# Side-chain changes in a minibinder against a Fusobacterium DUF1871 protein

The target is a DUF1871 domain-containing protein from Fusobacterium.

Target sequence: MVSSKEKLIELIEFGNEIKEIINLWDPMGLIDFCPADEYETNRIIEELSKNISAQDLAEKINKIFKNSYNELYEIEKNEEIKIARKILKVYNIEEERGI

Starting binder, the first template: GLEEIRRRAAKTRRIHDEAALEAGSPRLIGMARSVTESLDELERAIARADPEDPEAVGFAGFLLVMTFLRFRDFRKALNA

Backbone model:
């Protein structure tokens, strides 16, 4: 049985997995110069739901980064969809665990 | 490289000049000014940089990133 502390650890690990996906992706090219701000990652996590499609999540990712950076964010839709698929793969695994 | 940094700096200047017109409070005007000053510093570093000197190019890249972060903070404040 999963304790309350084990459940919290699993939620933290889930957030770290999503953060790692976004940091490796590094759409603004920031990671080599300063620590990444987790603001966009947290907004992306908040958009996750059981029924969201990769296409819908990609649209949310676009809006989140455009809100922060306007047209300085230059990532094309196909790349956003690939990232969304990676995020949903992790999310769907954690959803099966009841997180 | 230095040419990509220059391209992105110029784009940031254009976008920021437009966004700065929306600053309607002393705090927002101050934040807009901070981005402008960061752009000025970045553009000077770009102008001085030898494209074959990796330390000079790296410093310009660092200034570009700092400008991006200040611009993002300004946009968050504008959109609040």
């Amino acid at each position: 049985m999963v304790s309350s502390k084990e459940k919290l650890i699993e939620l933290i690990e889930f957030g770290n997995e999503i953060k790692e996906i976004i940091n490796l992706w590094d759409p603004m090219g920031l990671i080599d110069f300063c620590p990444a701000d987790e603001y966009e990652t947290n907004r992306i996590i908040e958009e996750l739901s059981k029924n969201i499609s990769a296409q819908d999540l990609a649209e949310k990712i676009n809006k989140i980064f455009k809100n922060s950076y306007n047209e300085l964010y230059e990532i094309e839709k196909n790349e956003e969809i690939k990232i969304a698929r990676k995020i949903l793969k992790v999310y769907n695994i954690e959803e099966e665990r009841g997180i | 490289g230095l040419e990509e940094i220059r391209r992105r700096a110029a784009k940031t200047r254009r976008i920021h000049d437009e966004a700065a017109l929306e600053a309607g409070s002393p705090r927002l005007i101050g934040m807009a000014r901070s981005v402008t000053e960061s752009l000025d510093e970045l553009e000077r570093a770009i102008a001085r940089a030898d494209p074959e000197d990796p330390e000079a190019v790296g410093f310009a890249g660092f200034l570009l990133v700092m400008t991006f972060l200040r611009f993002r903070d300004f946009r968050k404040a504008l959109n609040a």

Structures and outcomes alike are computational: each comes from a prediction, not an assay.

## Round 1: Arg8→Trp

Status of Arg8→Trp: predicted affinity diminished versus the template. Arg8, on binder helix 1, only grazes target Met28 and Leu72. With tryptophan there, the binder cannot be placed confidently on the target. The rigid indole may fit less well than a flexible, charged chain, though such light contacts explain little.

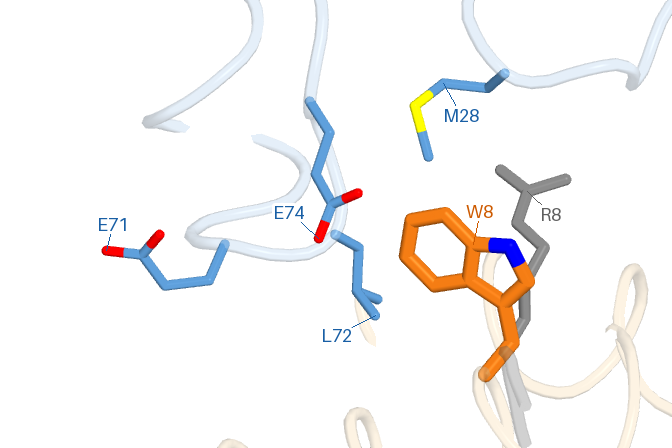
Binder Arg8→Trp, with the old side chain in gray, the new one in orange, and target Met28, Glu71, Leu72 and Glu74 in blue. The close-ups each come from a single predicted structure, whose polar contacts are dashed; the description keeps to bonds found in a majority of the models.

## Round 2: Phe71→Leu

In the Phe71→Leu mutant, modelled target binding is diminished. Phe71, on binder helix 3, rests against target Tyr69, Asn70 and Leu72, and the leucine variant yields no reliable complex. Leucine is still hydrophobic, so the size or flat face of the ring probably matters.

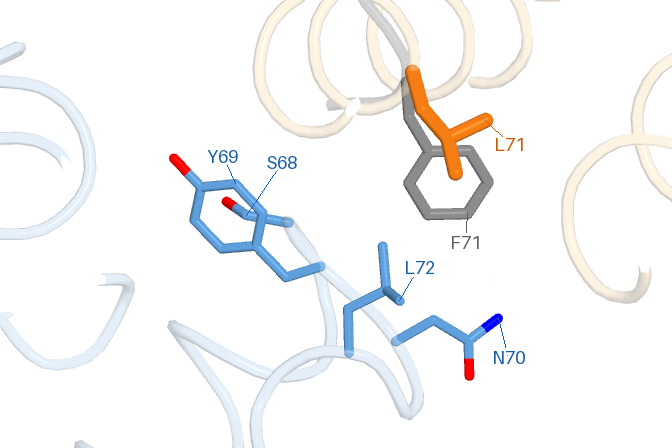
Binder Phe71→Leu beside target Ser68, Tyr69, Asn70 and Leu72.

## Round 3: Lys11→Tyr

Relative to the template, Lys11→Tyr is predicted to make a poorer binder. From helix 1, Lys11 lies along target Glu71, hydrogen-bonds to its backbone and forms a salt bridge with target Glu74. The variant's placement is uncertain, but a neutral ring is plausibly a poor substitute for a cation beside this acidic loop.

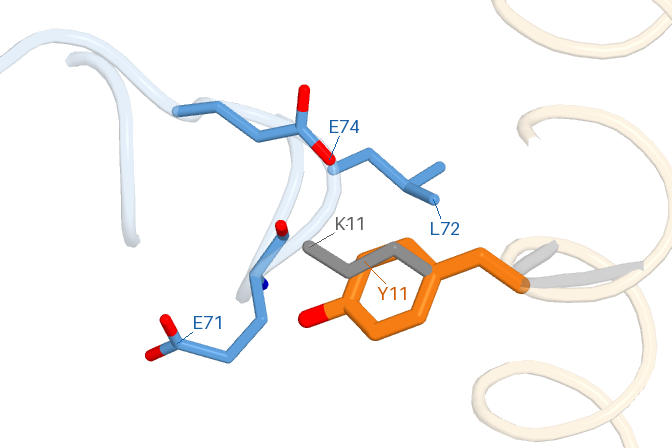
Binder Lys11→Tyr, laid onto the template's pose, with target Glu71, Leu72 and Glu74.

## Round 4: Gly61→Trp

Per the model, binding after Gly61→Trp moves neither up nor down appreciably. Gly61, on binder helix 3, hardly reaches target Phe33, whereas tryptophan lies against both Gly29 and Phe33 of the target. There seems to be room for bulk but little reward for it. The starting design remains the template.

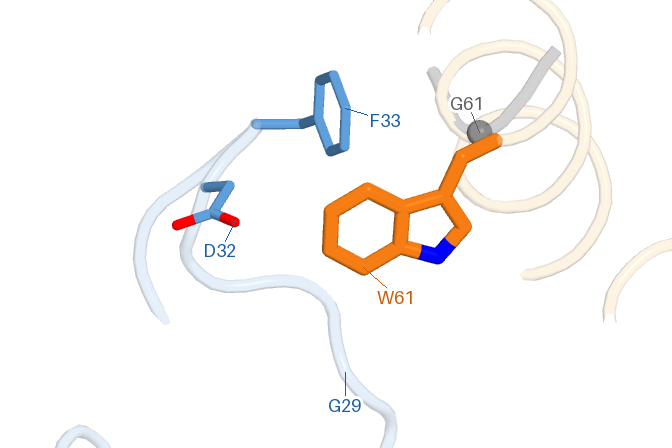
Binder Gly61→Trp near target Gly29, Asp32 and Phe33.

## Round 5: Lys76→Arg

With Lys76→Arg, the binder is predicted to hold the target more tightly. Lys76, on binder helix 3, touches only target Tyr39. Arginine keeps that contact, forms salt bridges with target Asp37 and Glu40, and both leans on and hydrogen-bonds to target Ser68. Its longer reach and broad guanidinium group probably let it engage partners that lysine misses.

Nearby, binder Arg75 picks up a contact with target Ser68 as binder Arg72 loses one, and binder Asn79 gains a hydrogen bond to the backbone of target Asn67. This variant becomes the template.

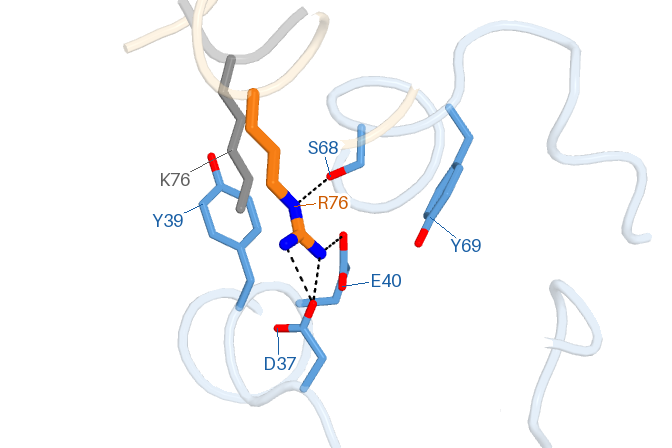
Binder Lys76→Arg among target Asp37, Tyr39, Glu40, Ser68 and Tyr69.

## Round 6: Arg7→His

The expected effect of Arg7→His on affinity is detrimental. Arg7, on binder helix 1, forms a salt bridge with target Glu74, while histidine, shorter and mostly neutral, finds no lasting partner. Binder Glu4 also no longer sits near the like charge of Glu74, but any relief apparently fails to offset the lost ion pair.

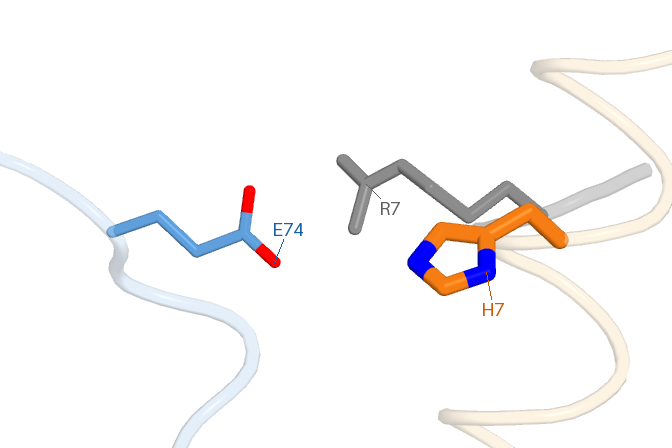
Binder Arg7→His opposite target Glu74.

## Round 7: Arg76→Gln

Status of Arg76→Gln: computed affinity lower than the template's. Glutamine keeps the contact with target Tyr39 and the hydrogen bond to target Ser68, and binder Arg72 touches Ser68 again. The salt bridges to target Asp37 and Glu40 disappear, which suggests that they supply much of arginine's advantage. The template keeps Arg76.

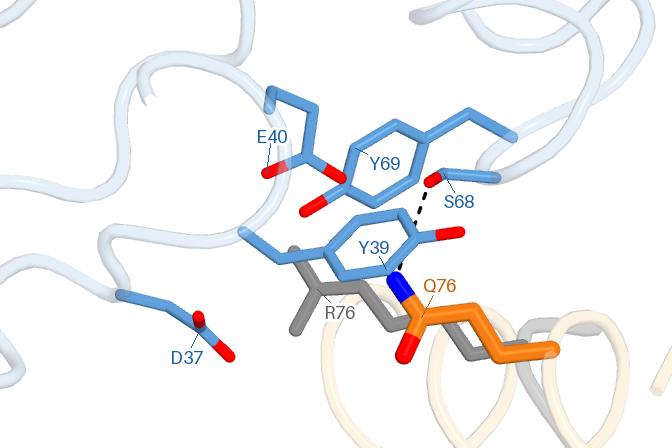
Binder Arg76→Gln with target Asp37, Tyr39, Glu40, Ser68 and Tyr69.

## Round 8: Phe62→Thr

In the Phe62→Thr mutant, predicted target binding is roughly preserved. Either side chain at this helix 3 position sits against target Phe33, so the contact does not seem to need a second aromatic ring. With no clear gain, the change is not carried forward.

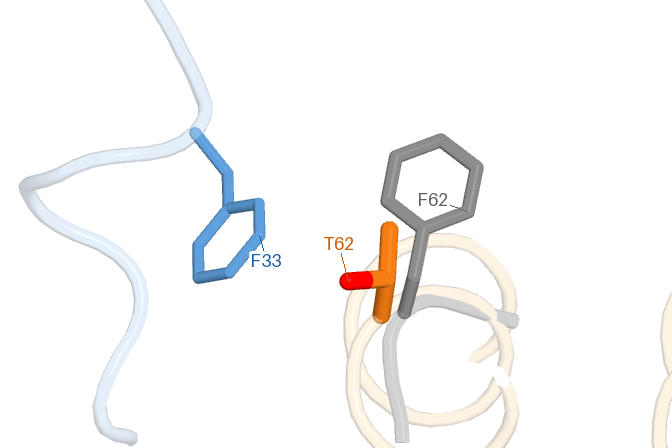
Binder Phe62→Thr next to target Phe33.

## Round 9: Arg7→Ala

Relative to the template, Arg7→Ala gives a poorer binder in the prediction. Alanine lacks both the charge and the length for the salt bridge to target Glu74, and no trustworthy binding arrangement emerges. As with histidine, loss of that pairing is the likely cause.

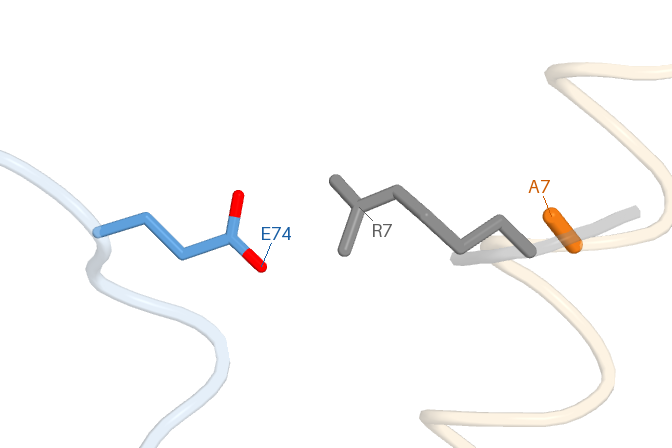
Binder Arg7→Ala with target Glu74.

## Round 10: Phe71→Leu alongside Arg76

Per the model, binding after Phe71→Leu moves downward from the current template. This time the variant's contacts can be read: where phenylalanine spans target Tyr69, Asn70 and Leu72, leucine merely brushes target Ser68 and Leu72. That supports the idea that leucine is too small to cover this surface.

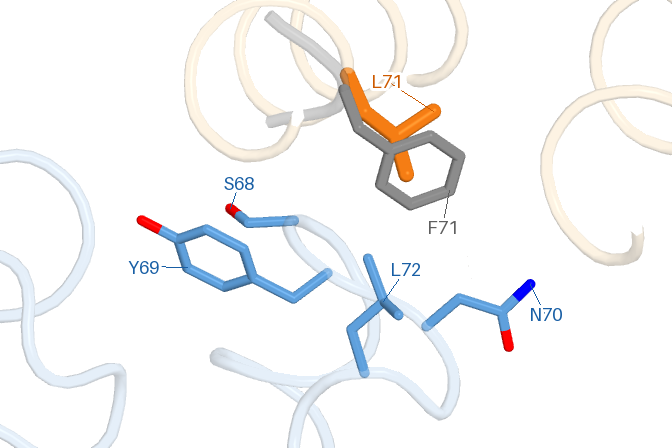
Binder Phe71→Leu with target Ser68, Tyr69, Asn70 and Leu72.

## Round 11: Leu69→Phe

With Leu69→Phe, the binder is expected to hold the target less tightly. Both side chains reach from helix 3 to target Leu30 and Cys34, so the contacts do not explain the drop. The larger, stiffer ring may simply be a poorer shape for the site.

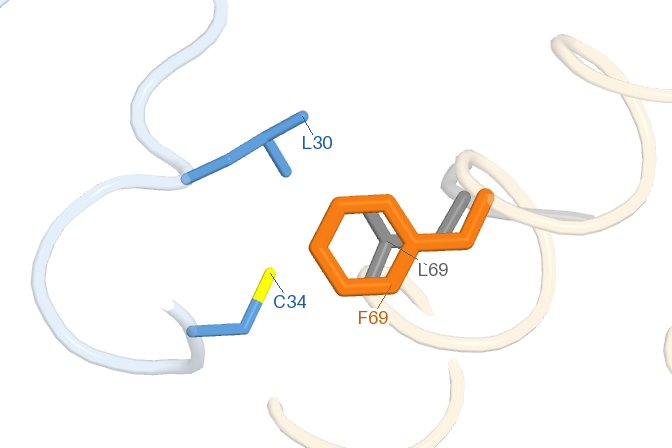
Binder Leu69→Phe beside target Leu30 and Cys34.

## Round 12: Arg8→Asn

The computed effect of Arg8→Asn on affinity is unfavorable. In this template, binder Arg8 skims target Met28, Leu72 and Glu74, while asparagine makes no persistent contact. Elsewhere, binder Arg7 loses its salt bridge to target Glu74, binder Glu4 is no longer near that acid, and binder Phe68 loses target Met28. Together with the tryptophan result, this hints that Arg8 helps seat the binder more than its own contacts imply.

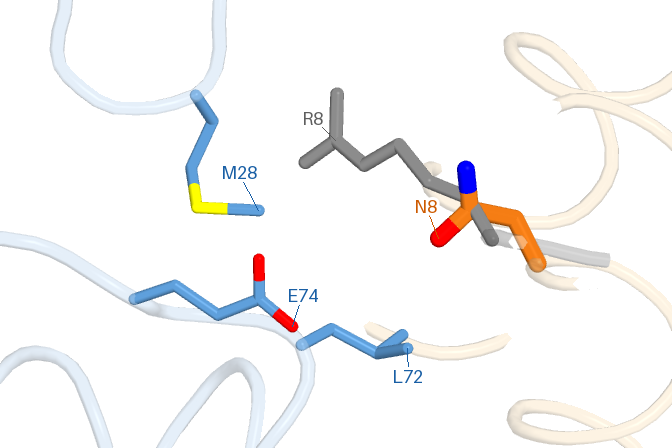
Binder Arg8→Asn near target Met28, Leu72 and Glu74.

## Round 13: Thr12→Leu

Status of Thr12→Leu: predicted affinity greatly diminished versus the template. Thr12, on binder helix 1, sits against target Leu72, and the variant has no dependable docked structure. Binder Ile15, Phe68 and Phe71 also gather around Leu72, so a bigger side chain may overcrowd the cluster.

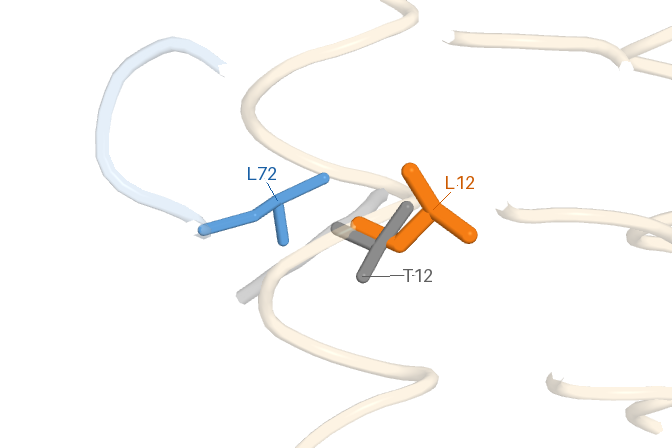
Binder Thr12→Leu next to target Leu72.

## Round 14: Val65→Ala

In the Val65→Ala mutant, modelled target binding is greatly enhanced. Val65, on binder helix 3, touches target Leu30 and Phe33, and alanine keeps only Phe33. Further along the helix, binder Arg75 gains a hydrogen bond to the backbone of target Lys66 and a contact with target Tyr69.

The local contacts alone do not explain so large a gain. One reading is that trimming the branched valine lets the whole helix settle more comfortably against the target. The template now carries Ala65 and Arg76.

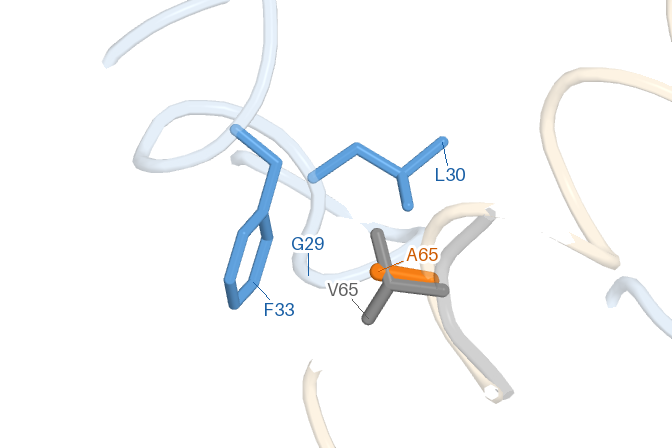
Binder Val65→Ala facing target Gly29, Leu30 and Phe33.

## Round 15: Ile15→Lys

Relative to the template, Ile15→Lys is predicted to make a weaker binder. Ile15, on binder helix 1, covers target Asn70, Glu71 and Leu72, but lysine meets only Glu71. Binder Arg75 also loses its hydrogen bonds to the backbone of target Lys66 and Asn67, and its packing against Asn67. A compact hydrophobic group seems more useful here than a positive charge, despite the neighboring acid.

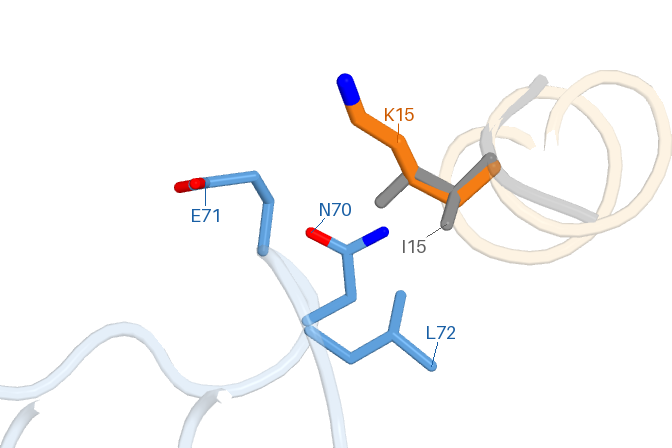
Binder Ile15→Lys beside target Asn70, Glu71 and Leu72.

## Round 16: Arg7→Glu

Per the model, binding after Arg7→Glu moves sharply downward. The salt bridge to target Glu74 is gone, and glutamate makes no stable contact. Binder Arg8, which in this template pairs with Glu74 and hydrogen-bonds to the backbone of target Leu72, loses both interactions, and binder Glu4 is no longer close to Glu74. Repulsion between acids may explain why charge reversal costs more than histidine or alanine does on the earlier template.

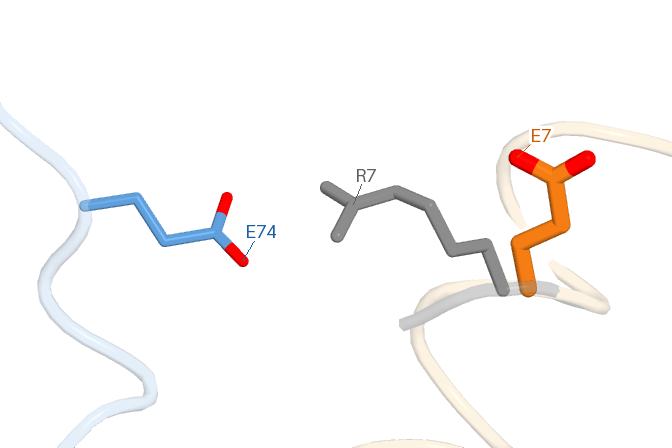
Binder Arg7→Glu opposite target Glu74.

## Round 17: Asn79→Arg

With Asn79→Arg, the binder is predicted to hold the target about as tightly. Asn79, at the end of binder helix 3, hydrogen-bonds to both the backbone and side chain of target Asn67. Arginine keeps the side-chain bond and trades the other for packing, while binder Arg76 stops leaning on target Ser68. Gains and losses seem to cancel, and the template keeps Asn79.

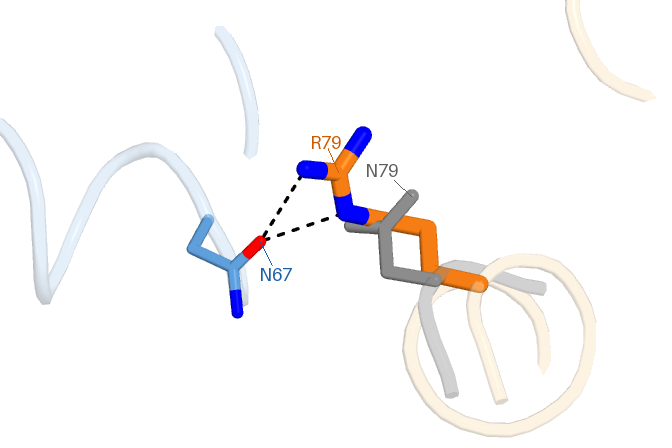
Binder Asn79→Arg next to target Asn67.

## Round 18: Arg75→Gln

The expected effect of Arg75→Gln on affinity is beneficial. Arg75, on binder helix 3, stretches along the target from Asn67 to Asn70 and hydrogen-bonds to the backbone of target Lys66 and Asn67. Glutamine touches only target Ser68 and Asn70, with a new hydrogen bond to Asn70. Binder Lys11 and Asn79 gain packing against target Glu74 and Asn67 respectively, while binder Arg8 loses its salt bridge to Glu74.

A shorter, neutral amide may suit this polar patch better, and may ease charge crowding beside binder Arg72 and Arg76. The change joins the template.

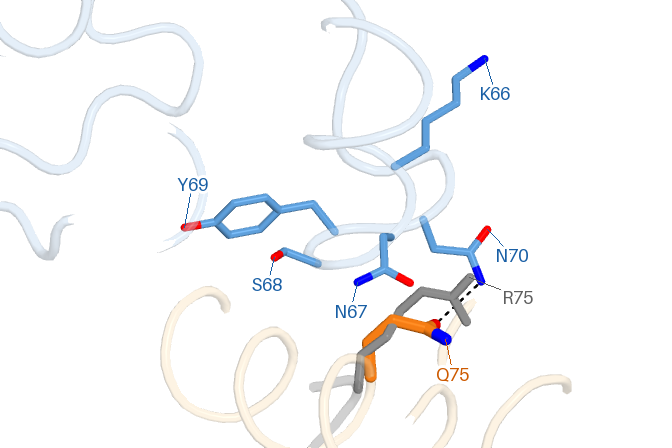
Binder Arg75→Gln with target Lys66, Asn67, Ser68, Tyr69 and Asn70.

## The resulting design

The best design overall combines Val65→Ala, Arg75→Gln and Lys76→Arg, all on binder helix 3. Its predicted binding is far better than that of the start, and its interface is modelled with confidence.

Final binder sequence: GLEEIRRRAAKTRRIHDEAALEAGSPRLIGMARSVTESLDELERAIARADPEDPEAVGFAGFLLAMTFLRFRDFQRALNA

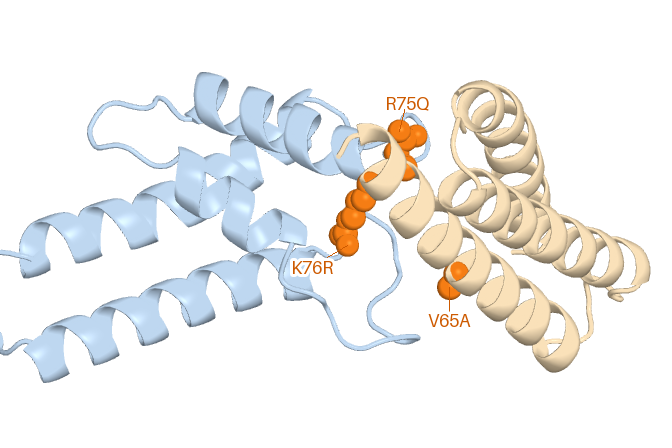
The whole final complex, with the target in pale blue, the binder in pale orange, and binder Ala65, Gln75 and Arg76 as orange spheres.

## What this target wants from a binder

The predictions favor a snug, largely hydrophobic cluster around target Leu72, made of a small Thr12, a branched Ile15 and an aromatic Phe71, along with Phe68, which is not varied here. They also favor positive charge at both acidic patches: binder Arg7 and Lys11, with Arg8 alongside, near target Glu74, and binder Arg76 at target Asp37 and Glu40, where neither lysine nor glutamine does as well. Binder Arg72, also untested, pairs with Asp37.

Against the target loop bearing Leu30, Phe33 and Cys34, the predictions prefer modest size, with alanine over valine at binder position 65 and leucine over phenylalanine at 69. Along target Asn67 to Asn70, they favor glutamine at binder position 75 and accept asparagine or arginine at 79. Binder positions 61 and 62 tolerate the changes tried.

The changes most disfavored are an acid at binder position 7 and the extra bulk of leucine at 12. The predictions also argue against removing the positive charges at binder positions 7, 8 and 11, putting lysine at 15, or giving up the ring at 71. Overall, they reward matched charge and size more consistently than a larger footprint.